An antibody Fv against an FtsK gamma domain-containing protein

The surface this antibody covers is mostly helical, with exposed nonpolar and charged side chains, and extends onto a neighboring strand and loops. It belongs to an FtsK gamma domain-containing protein from the Telluria group. None of these binders has been made or tested; structures and binding effects alike are predictions.

Target sequence: MNSDEAGIPSDAVGQNTFSDALLAQAMSFVRLLEHAEGGLISSPETVLQIRFGFSLARSLALAKRLERLGCWSIYIDKDGLRQAQVLCP

Starting heavy and light variable domains: VH: QVQLQQSGAEVKKPGESLKISCEASGYSFTSFWIGWVRQMPGKGLEWMGIIYPRDSDTRYSPPFQGQVTITADRSITTAYLEWSSLKASDTAMYYCARLLEILGNLFYDPWGQGTLVTVSS VL: DIQMTQSPDSLAVSLGERATINCESSQTILHPILETDYLAWYQQKPGQPPKLLISWVRLRASGVPDRFSGSGSGTSFTLTISSLQAEDVAVYYCQQGNRKGTTFGQGTRLEIK

Predicted starting complex, target first:
Amino acid sequence: MNSDEAGIPSDAVGQNTFSDALLAQAMSFVRLLEHAEGGLISSPETVLQIRFGFSLARSLALAKRLERLGCWSIYIDKDGLRQAQVLCP
Amino acid sequence: QVQLQQSGAEVKKPGESLKISCEASGYSFTSFWIGWVRQMPGKGLEWMGIIYPRDSDTRYSPPFQGQVTITADRSITTAYLEWSSLKASDTAMYYCARLLEILGNLFYDPWGQGTLVTVSS
Amino acid sequence: DIQMTQSPDSLAVSLGERATINCESSQTILHPILETDYLAWYQQKPGQPPKLLISWVRLRASGVPDRFSGSGSGTSFTLTISSLQAEDVAVYYCQQGNRKGTTFGQGTRLEIK
């Protein structure tokens, strides 16, 4: 559990490496955002980039990890944009 | 590639009408606001208005309300800025730009190349 | 309308030195969930259209060099160029916006000293 992504540039470590604390923060953020904005979040990778200050690549990796954890489901809409349907209660 | 192609420069006289265009390509035209921005010679940027092409919802900056008309034609993915009667003070560069919207924040990306409008007696 | 006021109106900075441009909004422009603000910065080089540099106070647009950074919160915001290059000569604008409208600062002209 010693993966401290905040202290290491994302380009220097694997983009899939996220601490349990960070994942908990991200899941809490998604719930709060669902409550405020509704259950469909456009451009989830950009929203995570804004929230956490990560690179685009790292934010996309986090978005995919949250999908694997069942927090949301990501699809590409008819306009080619990523949409995230929030699943976590 | 997202592109906004504006119509060419115009030289007009006061009292004439004018409609300039902004043709969008490389993205879903109906999914984003488009804005018009004026830049008078030697001056800064002034937003004029924005339009959502899906339903033509149009919002004007107060100084431009009733002074210009912003429209969109979805069939040719083109937005327009129109004057019914030009004034010499309308001499300016006019930009169109796509507005990205993330969580209620709108910002301009990309911009068209601009259309210079010169109105002189 | 929310008014955006930039300072200074112009500045000259030596190559390789830090440039700092300030922007103040007449009201708070904060997103309470993201805890960051509805603020963007644009660069307009002579004879060119404006180009997005930064959105959401500090998020650099694609292709923007990392010498450009943004900071601030509430009503006070700053664009910083950490090591000025010759190609950075431009007018810089801040902007706030939502569906009710967008407003730009008056611009700050940056030159090489």

Numbering runs sequentially along each chain. Antibody residues are marked heavy or light, and unmarked residues are the target's. Each trial mutates the best design so far, the incumbent.

The first trial pairs heavy F32→N, at a CDR-H1 residue resting on L81, with light I33→T, at a CDR-L1 residue lying across F29, L32, L33 and A36. Predicted affinity is essentially unaltered, and the incumbent stays. The asparagine finds no steady partner and the threonine keeps only L32 and L33, so the lost contacts seem dispensable.

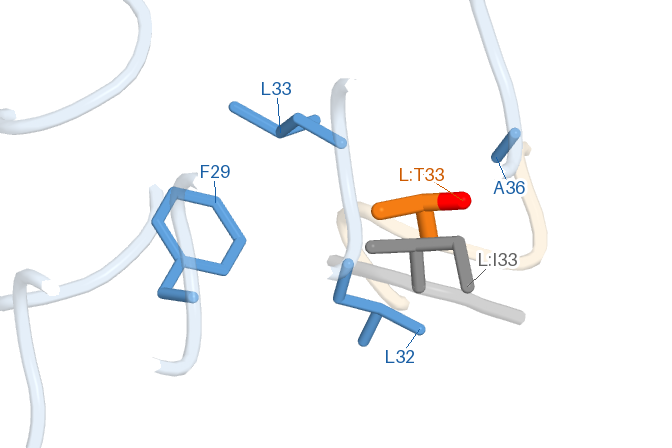
Light I33→T beside F29, L32, L33 and A36, with the old side chain gray, the new one orange and target residues blue. In every panel, a dashed line is a polar contact in that particular model; only those that persist from model to model count as bonds in the text.

Trial 2 combines heavy G104→R, at a CDR-H3 position without steady contact, with light I33→V on that same helical patch. The variant is a stronger predicted binder and becomes the incumbent. The arginine forms a salt bridge with E37, while the valine retains F29, L32 and L33. Charge pairing is a plausible cause, though neither mutation is tested alone.

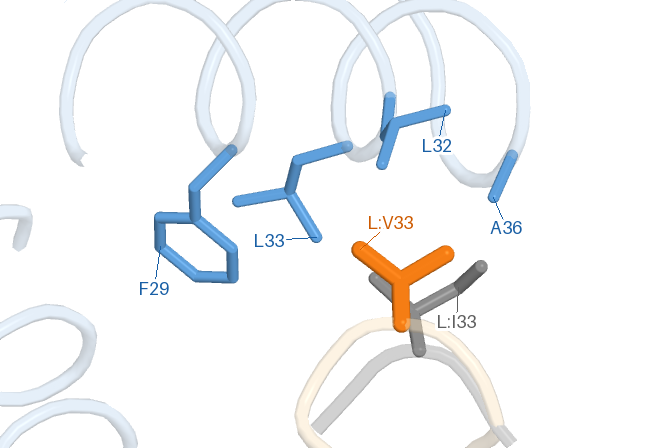
Light I33→V with F29, L32, L33 and A36.

Trial 3 makes heavy S31→A, heavy R104→E and light L34→F. The old residues hydrogen-bond to D79, pair with E37, and touch F29 and I50, respectively. This is likely a poorer binder than the incumbent. The alanine only leans on D79, the phenylalanine trades I50 for V47, and light H31 loses its hydrogen bond to E37. The glutamate has no steady contact, and acid near E37 may well be unwelcome.

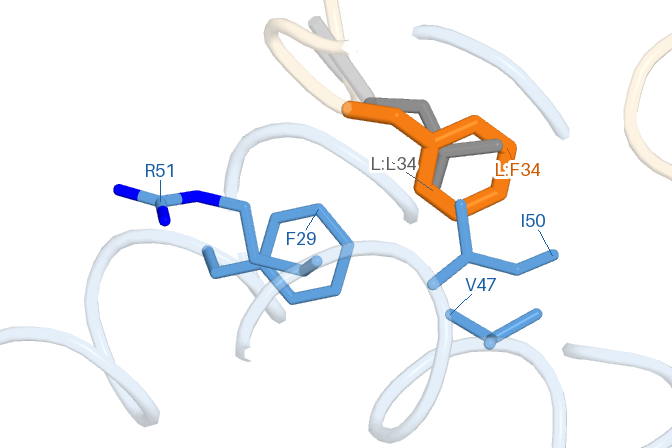
Light L34→F with F29, V47, I50 and R51.

Trial 4 brings heavy S28→E, where the backbone bonds to D79; heavy L99→P, without steady target contact; and heavy L103→I, against L33, E37 and V47. Predicted affinity improves, and all three are carried forward. The isoleucine keeps the same partners, and heavy E101 gains a hydrogen bond to S42. Heavy E28 has no steady contact here, though later models pair it with K78. Proline and a β-branched residue might stiffen CDR-H3, but the credit cannot be divided.

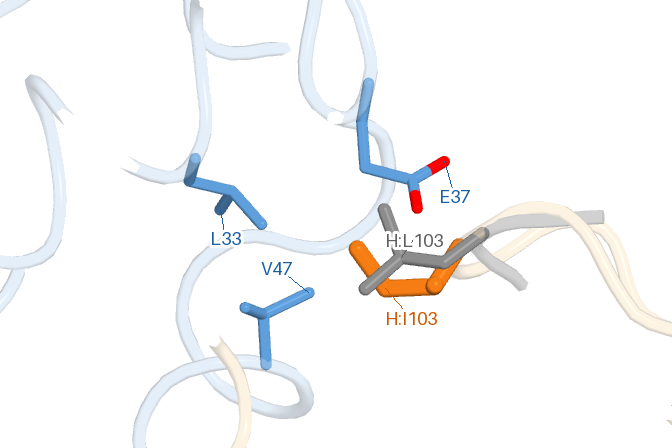
Heavy L103→I with L33, E37 and V47.

Trial 5 is light T36→S, at a CDR-L1 threonine that touches I50 and hydrogen-bonds to its backbone. The variant is computed to bind more strongly and takes over as incumbent. The serine only grazes I50, so contacts do not explain the gain; dropping a methyl group may let the loop settle more comfortably.

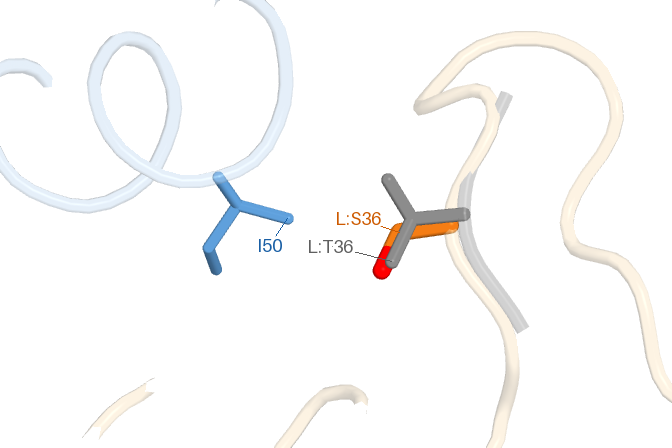
Light T36→S beside I50.

Trial 6 makes heavy I102→S, heavy I103→R and light V33→M. The old side chains cover T46; L33, E37 and V47; and F29, L32 and L33, respectively. This is likely a far poorer binder. The serine and arginine turn toward S42 and Q83, the methionine keeps only L32, and light H31 and light R99 both release E37. Polar bonds apparently cannot replace the nonpolar cover.

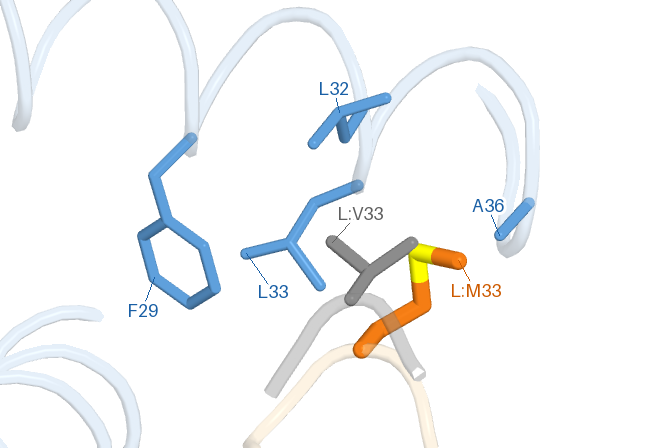
Light V33→M with F29, L32, L33 and A36.

Trial 7 tries heavy I103→M alone, at the CDR-H3 contact with L33, E37 and V47. Predicted affinity is compromised. Methionine reaches the same residues, although the salt bridge from heavy E28 to K78 disappears. Since leucine also trailed isoleucine, albeit alongside other mutations, a compact β-branched shape may fit best.

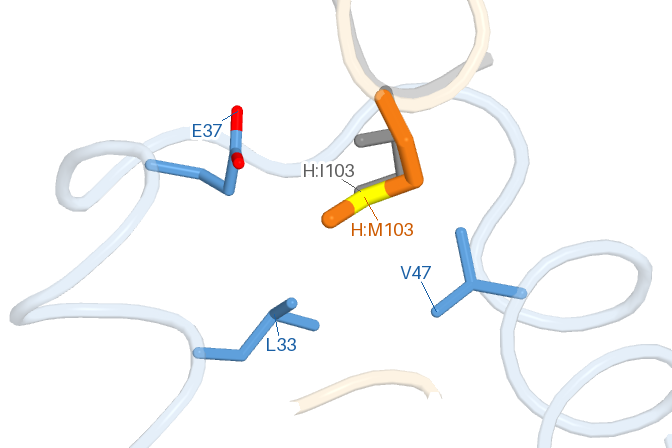
Heavy I103→M with L33, E37 and V47.

Trial 8 couples heavy I102→K, at the T46 contact, with light V33→G, over F29, L32 and L33. The variant is a much weaker predicted binder. The pose shifts: the lysine forms salt bridges with D77 and D79, heavy I103 leaves its patch, and the glycine scarcely reaches the helix. The new charge pairs seem a poor exchange for nonpolar burial.

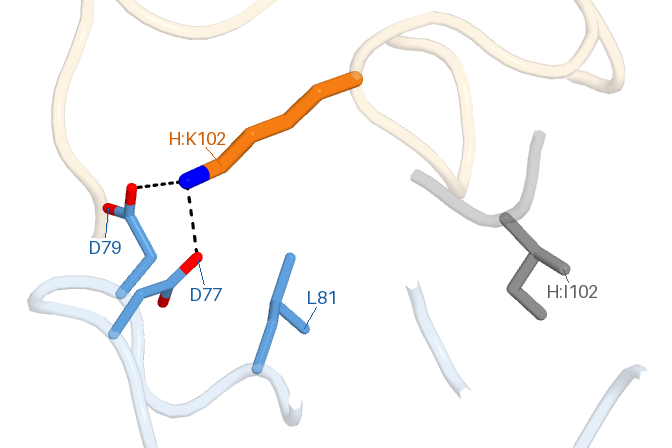
Heavy I102→K with D77, D79 and L81, the old binder laid onto the new pose.

Trial 9 makes light L34→Y and, in CDR-L2, light W56→I and light L59→N. All three old residues touch I50, and light L34 also meets F29. This is likely a far poorer binder. No reliable pose emerges, so new contacts cannot be read, but the mutations probably dismantle the nonpolar collar around I50.

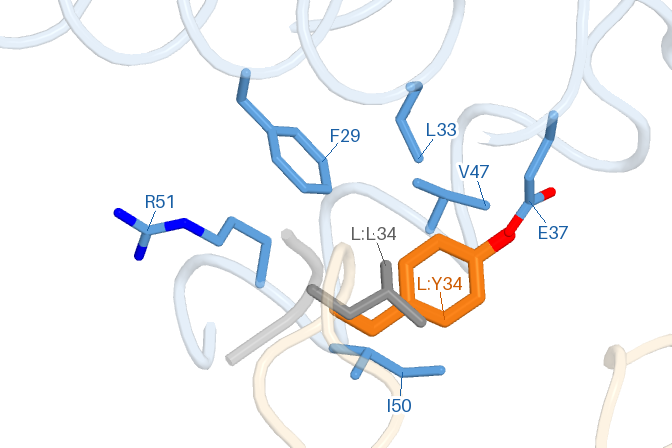
Light L34→Y with F29, L33, E37, V47, I50 and R51.

Trial 10 joins heavy E101→S, at a residue that now only brushes S42, with light L59→K, beside I50. Predicted affinity falls sharply. The serine gains a backbone hydrogen bond to S42, while the lysine leaves I50 and skims T46 and Q49. Uncovering I50 is my suspect, though the pair is not separated.

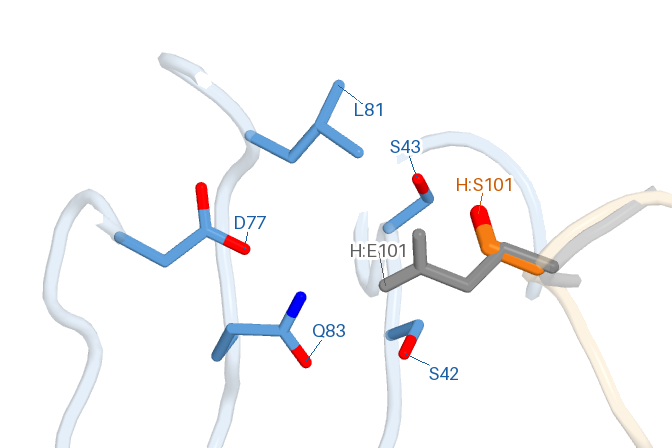
Heavy E101→S with S42, S43, D77, L81 and Q83.

Trial 11 introduces heavy I103→K, facing L33, E37 and V47, and light L34→R, facing F29 and I50. The variant is expected to bind far more weakly. The model cannot place it with confidence. Burying charges against these largely nonpolar patches is presumably costly, even with E37 nearby.

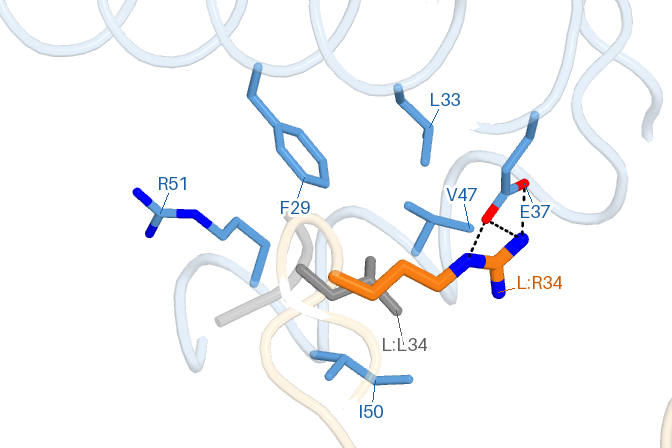
Light L34→R with F29, L33, E37, V47, I50 and R51.

Trial 12 is light Y38→H, at a CDR-L1 tyrosine in marginal contact with E37. It is likely a poorer binder than the incumbent. The histidine makes no steady contact. So faint a loss explains little, and the tyrosine may instead support the surrounding loops.

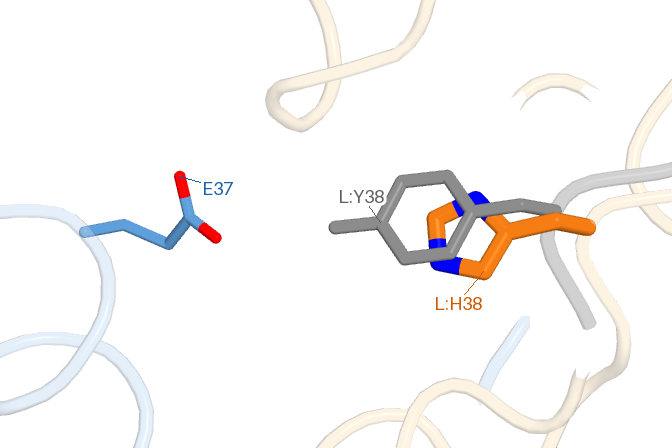
Light Y38→H near E37.

Trial 13 tests light S36→V, where the serine grazes I50. Predicted affinity is compromised. Valine sits more fully against I50, while heavy E28 loses its salt bridge to K78. Both valine and threonine touch I50 more than serine does and fare worse, suggesting that β-branching crowds this spot.

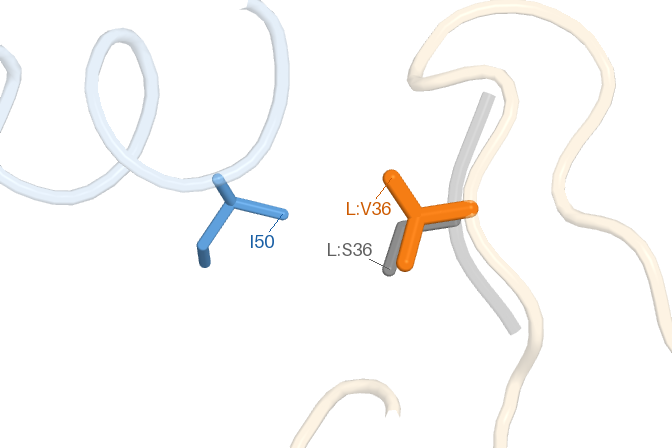
Light S36→V beside I50.

Trial 14 makes heavy E101→H, at the slight contact with S42. The variant is predicted to bind about as well, so the incumbent stays. Histidine lies against S42 and hydrogen-bonds to it, but an exposed bond like this may merely replace one to water.

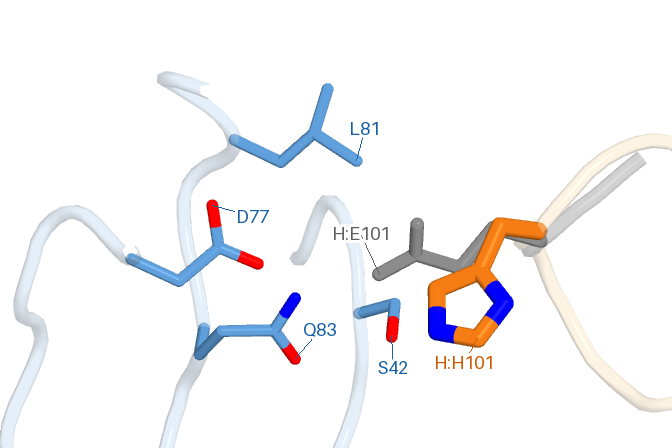
Heavy E101→H with S42, D77, L81 and Q83.

Trial 15 combines heavy I102→Q, at T46, with light L59→F, at I50. This is likely a far poorer binder. The phenylalanine keeps I50 and adds Q49, but the glutamine drifts toward D77 and Q83, heavy I103 loses L33 and V47, and light R99 loses E37. Heavy I102 may help hold its neighbor in place.

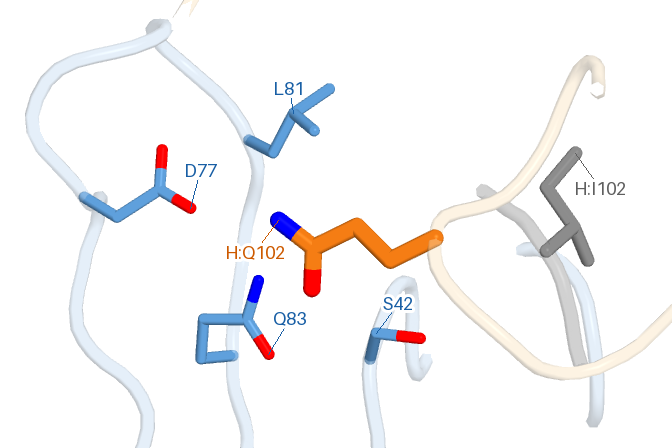
Heavy I102→Q with S42, D77, L81 and Q83, the old binder laid onto the new pose.

Trial 16 makes heavy I102→S, light L34→W and light E35→W. The old residues contact T46, the F29 and I50 pair, and R51 through a salt bridge, respectively. Predicted affinity is severely compromised. No dependable pose is found; adjacent tryptophans could overfill the site while the charge pair and the cover on T46 are removed.

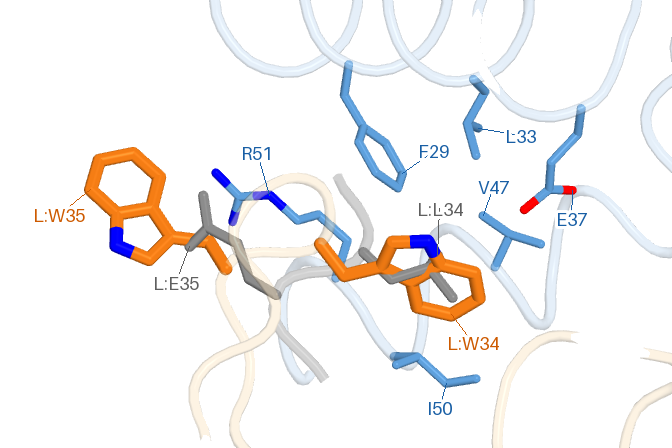
Light L34→W and light E35→W with F29, L33, E37, V47, I50 and R51.

Trial 17 pairs light H31→F, at the hydrogen bond to E37, with light E35→D, at the salt bridge to R51. The variant is a much weaker predicted binder. Phenylalanine cannot donate the bond and only brushes A36 and E37, while aspartate touches R51 without bridging, probably for lack of reach. Heavy E28 also loses its bridge to K78.

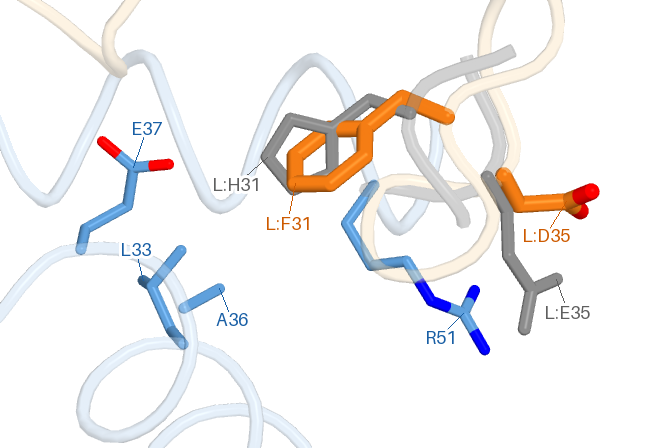
Light E35→D and light H31→F with L33, A36, E37 and R51.

The best design overall comes from trial 5 and is predicted to bind far better than the start, with a confidently modelled interface. It carries heavy S28→E, heavy L99→P, heavy L103→I, heavy G104→R, light I33→V and light T36→S.

Final sequences: VH: QVQLQQSGAEVKKPGESLKISCEASGYEFTSFWIGWVRQMPGKGLEWMGIIYPRDSDTRYSPPFQGQVTITADRSITTAYLEWSSLKASDTAMYYCARPLEIIRNLFYDPWGQGTLVTVSS VL: DIQMTQSPDSLAVSLGERATINCESSQTILHPVLESDYLAWYQQKPGQPPKLLISWVRLRASGVPDRFSGSGSGTSFTLTISSLQAEDVAVYYCQQGNRKGTTFGQGTRLEIK

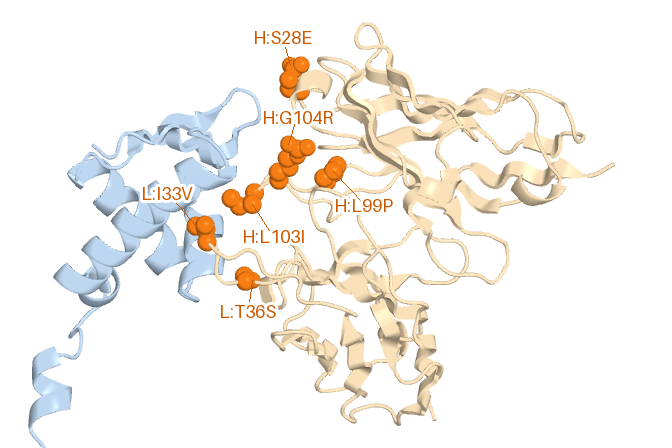
The whole final complex, target pale blue and binder pale orange, with side chains that differ from the start as orange spheres.

For this target, the predictions favor nonpolar cover on the helices, with well-placed polar partners around it. Heavy I102 covers T46, and heavy I103 covers L33 and V47. Light V33 meets F29, L32 and L33, though threonine seems tolerable there. Light L34, light W56 and light L59 enclose I50, while light position 36 does best as a small serine.

Among polar contacts, the models favor light H31 and light R99 at E37, a full-length glutamate at light position 35 for R51, and heavy E28 near K78. Heavy R104 is worth keeping, although its salt bridge is not a steady feature of the final model, and so is light Y38.

The predictions argue against polar or charged residues at heavy positions 102 and 103, methionine at heavy 103, and aromatic or charged residues at light 34. Most of this evidence comes from combined mutations, so individual blame is uncertain. Extra contact at I50 or S42 does not by itself improve predicted binding.